Client: The target is a flavin reductase like domain-containing protein from Actinomycetes: MTIHTDHPFVPAEGDKDAFRRLRGRLPAPATVVATGEGRARVGLTVSSIVLVDGREPAVTLFVDPDSDLGEALEPGVRAAVSVLQAGDDWLAEVFAGLAPAPGGMFTVGTWLDSAWGPRLQDRSWCGFAVDEVREVGWSHQVTGTVGEVGVVAASGVAHARGRFHDLG

The starting minibinder is: SAGTLPDMPFTINSPADVARWSHDDLRKFIRWILRKNGRAREAREIADELKRMSMDELREKIVYLLDLFR

Structure prediction before any mutation:
Amino acid sequence: MTIHTDHPFVPAEGDKDAFRRLRGRLPAPATVVATGEGRARVGLTVSSIVLVDGREPAVTLFVDPDSDLGEALEPGVRAAVSVLQAGDDWLAEVFAGLAPAPGGMFTVGTWLDSAWGPRLQDRSWCGFAVDEVREVGWSHQVTGTVGEVGVVAASGVAHARGRFHDLG
Amino acid sequence: SAGTLPDMPFTINSPADVARWSHDDLRKFIRWILRKNGRAREAREIADELKRMSMDELREKIVYLLDLFR
């Protein structure tokens, strides 16, 4: 290990670096999760998310508790998941905090109000209500019940190795 | 492919094109340009220096980098 950055007190820096590389090689969905209204809207690009079928459809996702979205997602809160598609690279990077959004992040993309919060026009989406928040590692695991769904036909994208990849 | 100009939804030819961007947005864009052109390490390392640059210096740097990677 020749890098002496981050976490000098963490044993086995090479093991931690290898785990981060492994996470990057696991292809993940690309979504934006958003909640709130008007000027109180917050949103974040989320790749650690799973939609679960069952008696009632569920969502579980992992978010930085110190992010605006992480602070907003508490039991009882409604939020919307918008599934990204080909051509959404800029939007995905803006909502990840990696690209600029002069005039605010919600000026990027075409956003619609819904009973669940802001959702992208012409994107597959679901609305959910938060049931439970648990600590997992350095993240909050947010689990909720899906209440509304919209599906559109479009080429998807995946996140892997720090990049967004069109799925055809 | 590697070394191509980034895909972005706006055109920037001069510092006037980013005159109304915040200091934070200017810094994010510089780092974004670097990452999209294969300079992710530099993008991480320059973050503190960018915070100390003036608005005009940041705007000039954006134009310079976009021209460099054209």

Consultant: Every structure and binding outcome here is a prediction, with no measurement behind it.

Client: How does a binder with D7N, K28S and R35K stack up against the start?

Consultant: Far behind in predicted binding, with no reliable pose. Originally, binder K28 lies against target G97, A99 and P100, while R35 forms a salt bridge with target E93 and hydrogen-bonds to the L98 backbone. Serine lacks lysine's reach, and lysine has fewer hydrogen-bond donors than arginine, so either change could hurt. D7 only grazes target W90.

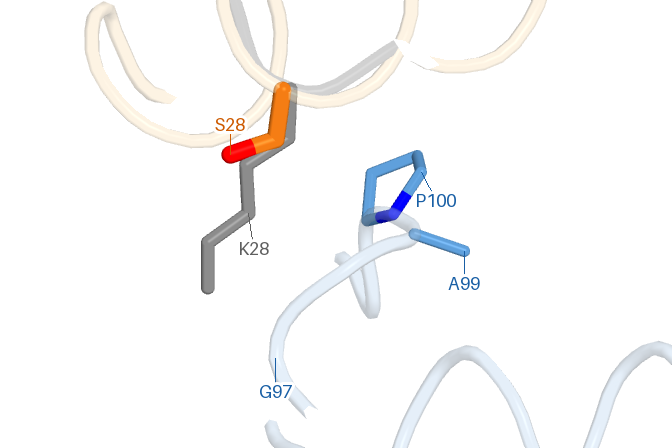
K28S is overlaid on the earlier pose, with the old side chain gray, the new one orange, and target G97, A99 and P100 blue. Dashes in these pictures mark polar contacts in a single prediction; the description keeps to bonds found in a majority of the models.

Client: Are D25K and F29L an improvement?

Consultant: No, a large predicted regression, without a convincing pose. D25 normally rests on target P100 and P102 and hydrogen-bonds to the A101 backbone, while F29 touches target W90 and P100. Lysine reverses the charge and leucine removes a ring, but this candidate cannot separate their effects.

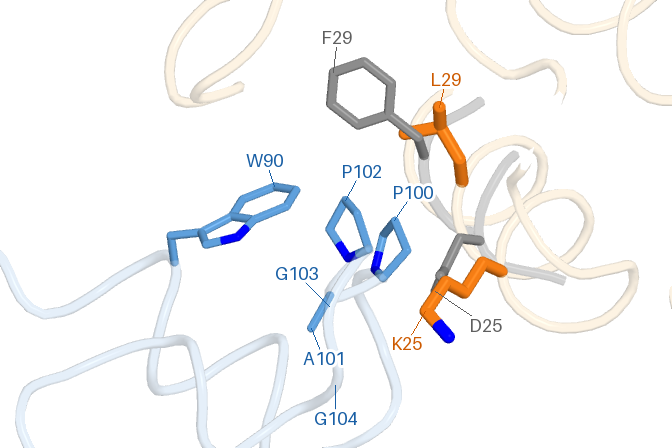
D25K and F29L appear with target W90 and P100 through G104.

Client: Should I expect F29L with K51E to alter binding?

Consultant: Yes, predicted binding is far better, making this the baseline. L29 keeps target P100 but gives up W90, and binder position 51 has no lasting target contact either way. Neither change earns sole credit, though D25K now looks the likelier culprit in the previous candidate.

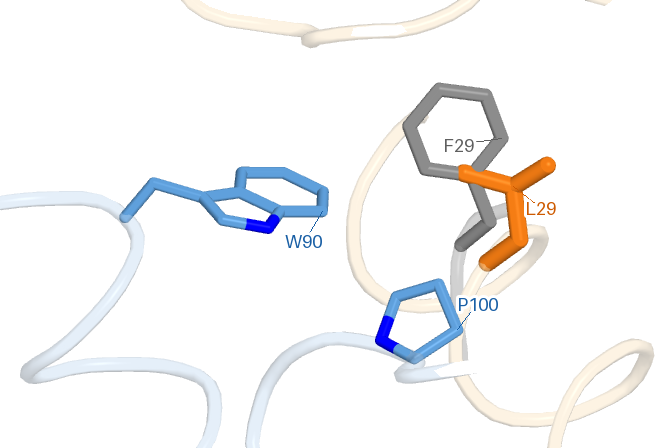
F29L appears with target W90 and P100.

Client: Do P9L, W32L and K36H leave affinity intact?

Consultant: No, predicted affinity drops sharply. L32 still touches target W90 but loses tryptophan's packing on A99 and hydrogen bond to E93. H36 loses the salt bridge to that same glutamate, and binder positions 9 and 10 come away from W90. The grip on the target's helical residues probably suffers.

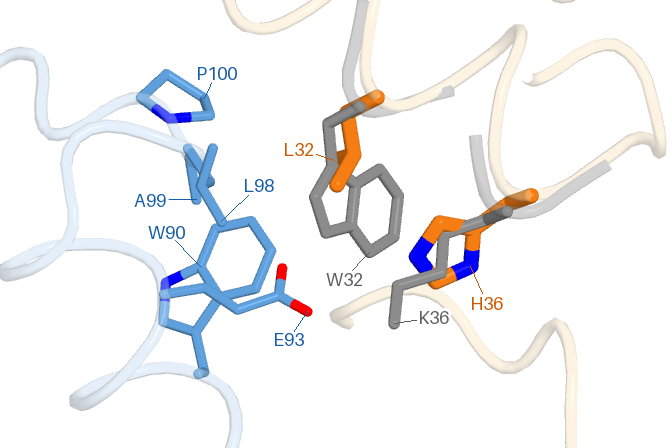
W32L and K36H appear with target W90, E93 and L98 through P100.

Client: Suppose someone swaps in P9V and W32N. Is that an upgrade?

Consultant: No, a steep predicted downgrade, with no dependable pose. Binder P9 and W32 both pack against target W90 in the baseline. Valine lacks proline's backbone constraint, and asparagine is probably too small to span target W90, E93 and A99.

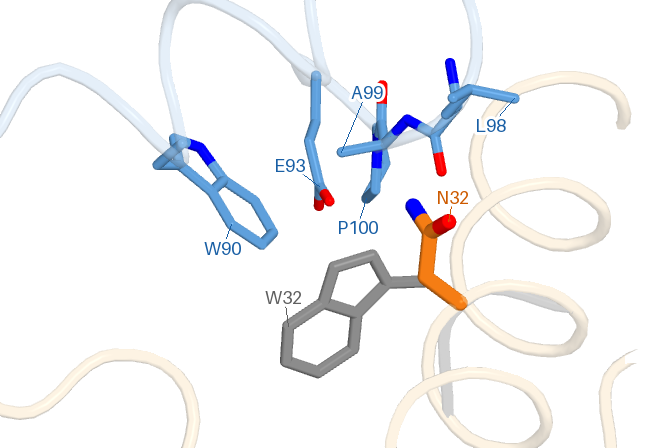
W32N is overlaid on the earlier pose beside target W90, E93 and L98 through P100.

Client: With F10I and D25Y, does the binder hold on as well as before?

Consultant: No, it is predicted to hold far less well and cannot be placed reliably. Isoleucine removes the aromatic ring that meets target W90. Tyrosine may be too bulky where aspartate reaches the target's A101 backbone.

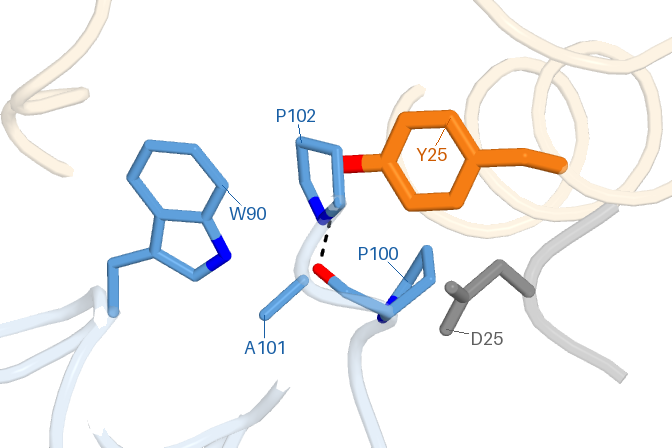
D25Y appears with target W90, P100, A101 and P102.

Client: How do M8R and L29A compare with the baseline?

Consultant: Behind it in predicted binding. R8 loses methionine's faint touch on target W90. A29 still meets target P100, but the pose shifts and binder F10 now reaches that proline too. The interface may be rearranging around the space leucine leaves.

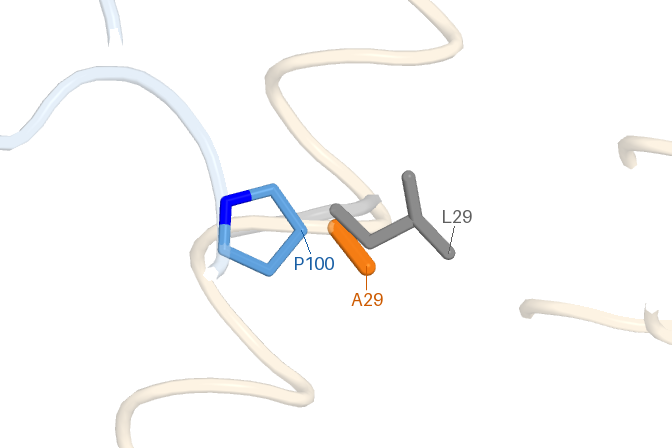
L29A appears with target P100.

Client: Do D7M and F10Y improve binding?

Consultant: Yes, a predicted improvement, and both carry forward. Y10 keeps target W90 and adds P102, while position 7 still only brushes W90. Aromatic rings pack well against proline, which could explain the gain, although D7M may contribute.

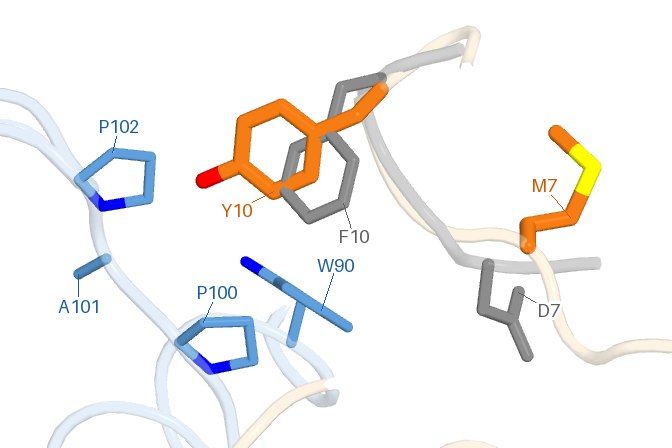
F10Y and D7M appear with target W90, P100, A101 and P102.

Client: Should I expect M8F, Y10I and W32D to preserve binding or alter it?

Consultant: Expect it to get much worse, with no trustworthy pose. All three baseline residues pack on target W90. The changes strip the rings from positions 10 and 32, and aspartate may repel target E93 where tryptophan donates a hydrogen bond.

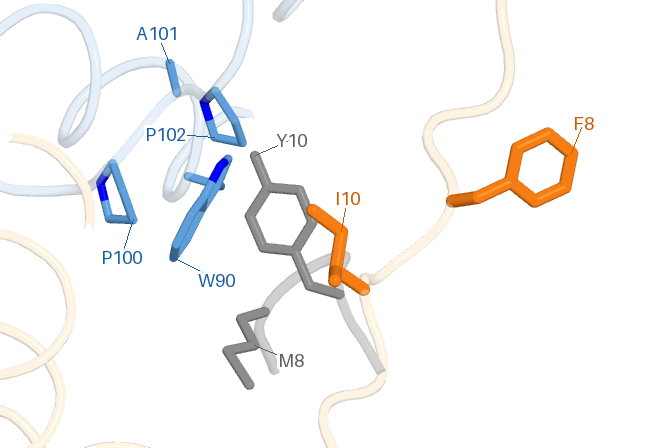
Y10I and M8F are overlaid on the earlier pose beside target W90 and P100 through P102.

Client: Is affinity unchanged by M7G, R20D and R70Q?

Consultant: No, predicted affinity actually increases, and this becomes the baseline. Position 7 still just skims target W90, and positions 20 and 70 make no stable target contact before or after. The binder becomes more negative, but the contacts don't explain the gain.

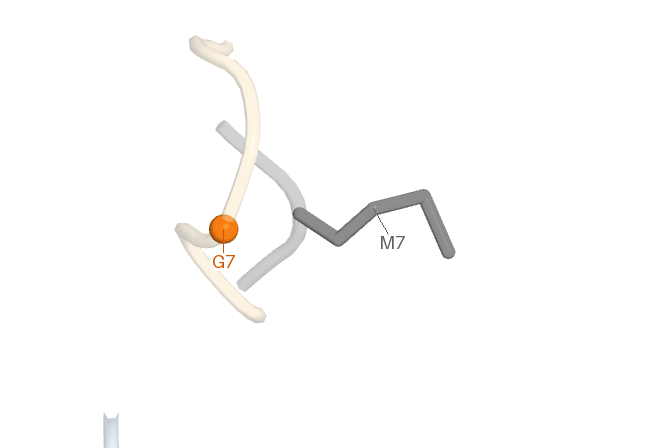
M7G appears with no target residue near enough to draw.

Client: Would swapping in W21S, R35I and R44Y be an upgrade?

Consultant: No, a major predicted downgrade, leaving the pose uncertain. Baseline W21 covers target P100 and P102, while R35 packs on target L98 and hydrogen-bonds to its backbone. Serine offers little packing surface and isoleucine's side chain cannot hydrogen-bond, so both are suspects. R44 has no steady target partner.

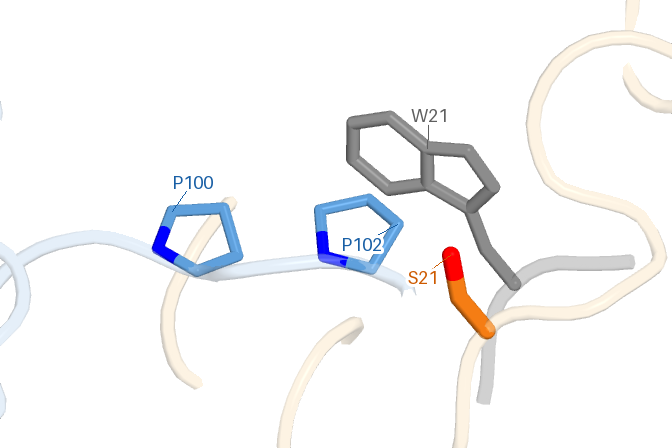
W21S appears with target P100 and P102.

Client: Does a candidate with R31K and R44L still hold on as well?

Consultant: Yes, about as well in the predictions, so the baseline stays. Neither position consistently engages the target with either side chain, which may explain the tolerance.

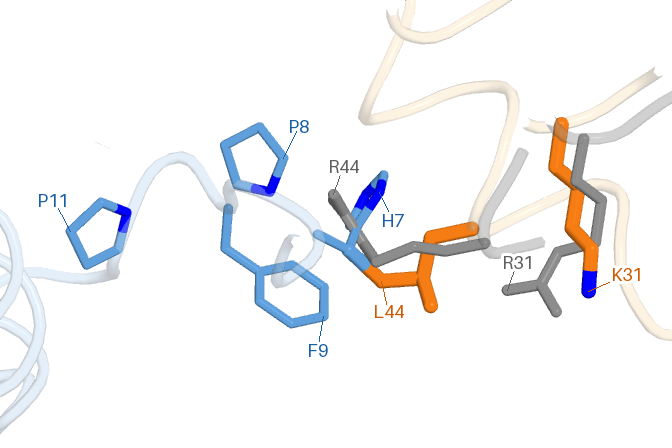
R44L and R31K appear with target H7, P8, F9 and P11.

Client: Where do W21F and R35I stand against the baseline?

Consultant: Far behind in predicted binding. F21 retains both target prolines, P100 and P102, whereas I35 loses the packing and backbone hydrogen bond at target L98. That points toward R35I, though the smaller ring at 21 may also cost something.

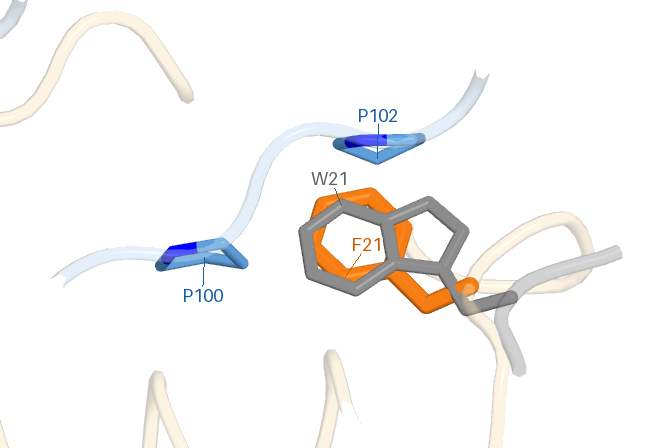
W21F appears with target P100 and P102.

Client: Do T11L, L29F and V63A represent an improvement?

Consultant: No, a large regression in modelled binding. Position 29 touches target P100 either way, and positions 11 and 63 stay off the interface, so contacts offer no clear explanation. A preference for leucine at 29 fits the earlier gain with F29L and K51E, but the accompanying changes could disturb the binder's fold.

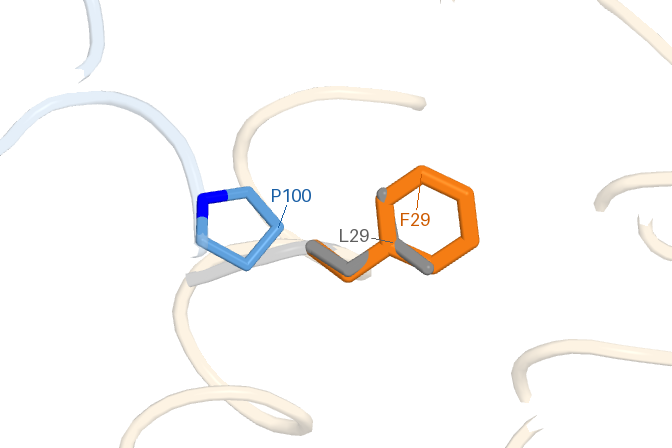
L29F appears with target P100.

Client: Should I expect D25L and R44I to affect binding?

Consultant: Yes, for the worse, in the predictions. L25 packs along target P100, A101 and P102 but loses the A101 backbone hydrogen bond. Binder I44 gains contact with target P8, and binder Y10 gains a hydrogen bond to the target's P100 backbone. These additions apparently cannot replace what aspartate supplies.

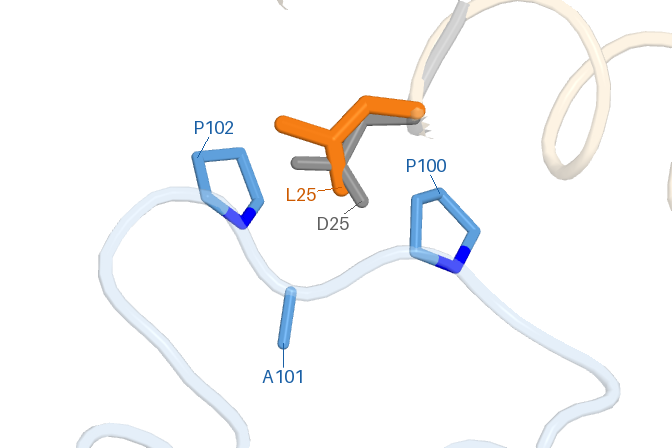
D25L appears with target P100, A101 and P102.

Client: Does affinity stay intact with P9M and W21M?

Consultant: No, computed affinity falls steeply, and no credible pose emerges. In the baseline, P9 meets target W90 and W21 meets target P100 and P102. Both pair proline with an aromatic ring, a fit that flexible methionine probably reproduces poorly.

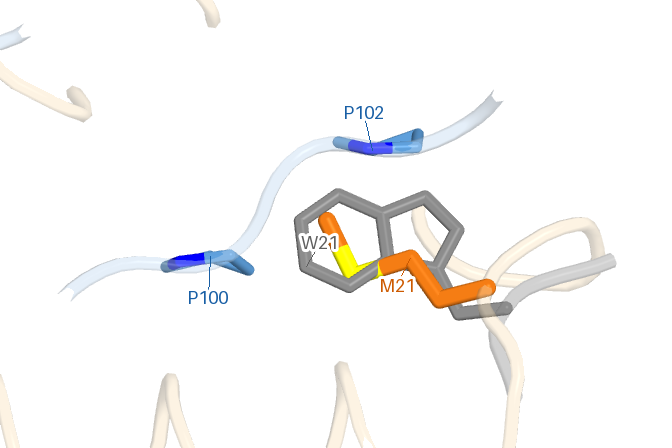
W21M appears with target P100 and P102.

Client: Which design ranks best overall?

Consultant: The one carrying D7G, F10Y, R20D, F29L, K51E and R70Q relative to the start. It has a confidently modelled interface and far better predicted binding: SAGTLPGMPYTINSPADVADWSHDDLRKLIRWILRKNGRAREAREIADELERMSMDELREKIVYLLDLFQ

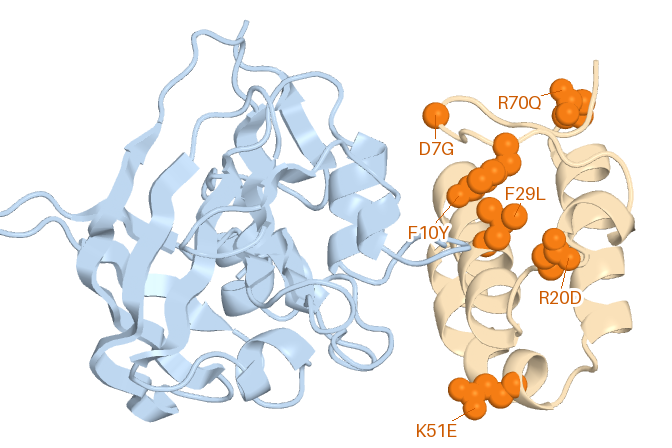
The final complex shows the target in pale blue, the binder in pale orange, and side chains that differ from the start as orange spheres.

Client: What does this target want from a binder?

Consultant: The predictions favor packing around target W90 and the loop from G97 to P102, secured by hydrogen bonds. In the binder's loops, that means P9 and an aromatic residue at 10, tyrosine in the best design, against target W90, with W21 across target P100 and P102.

On the binder's first helix, they favor D25 bonding to the target's A101 backbone, the long K28 side chain lying along the target loop, and a medium-sized hydrophobic residue, leucine, at 29 against target P100. Binder W32 links target W90, E93 and A99, binder R35 holds the target's L98 backbone, and binder K36 pairs its positive charge with target E93.

Because the changes come in groups, these individual preferences are inferences. Still, the predictions favor avoiding smaller side chains at 21 and 32, isoleucine at 10, and replacements for P9, D25 or R35.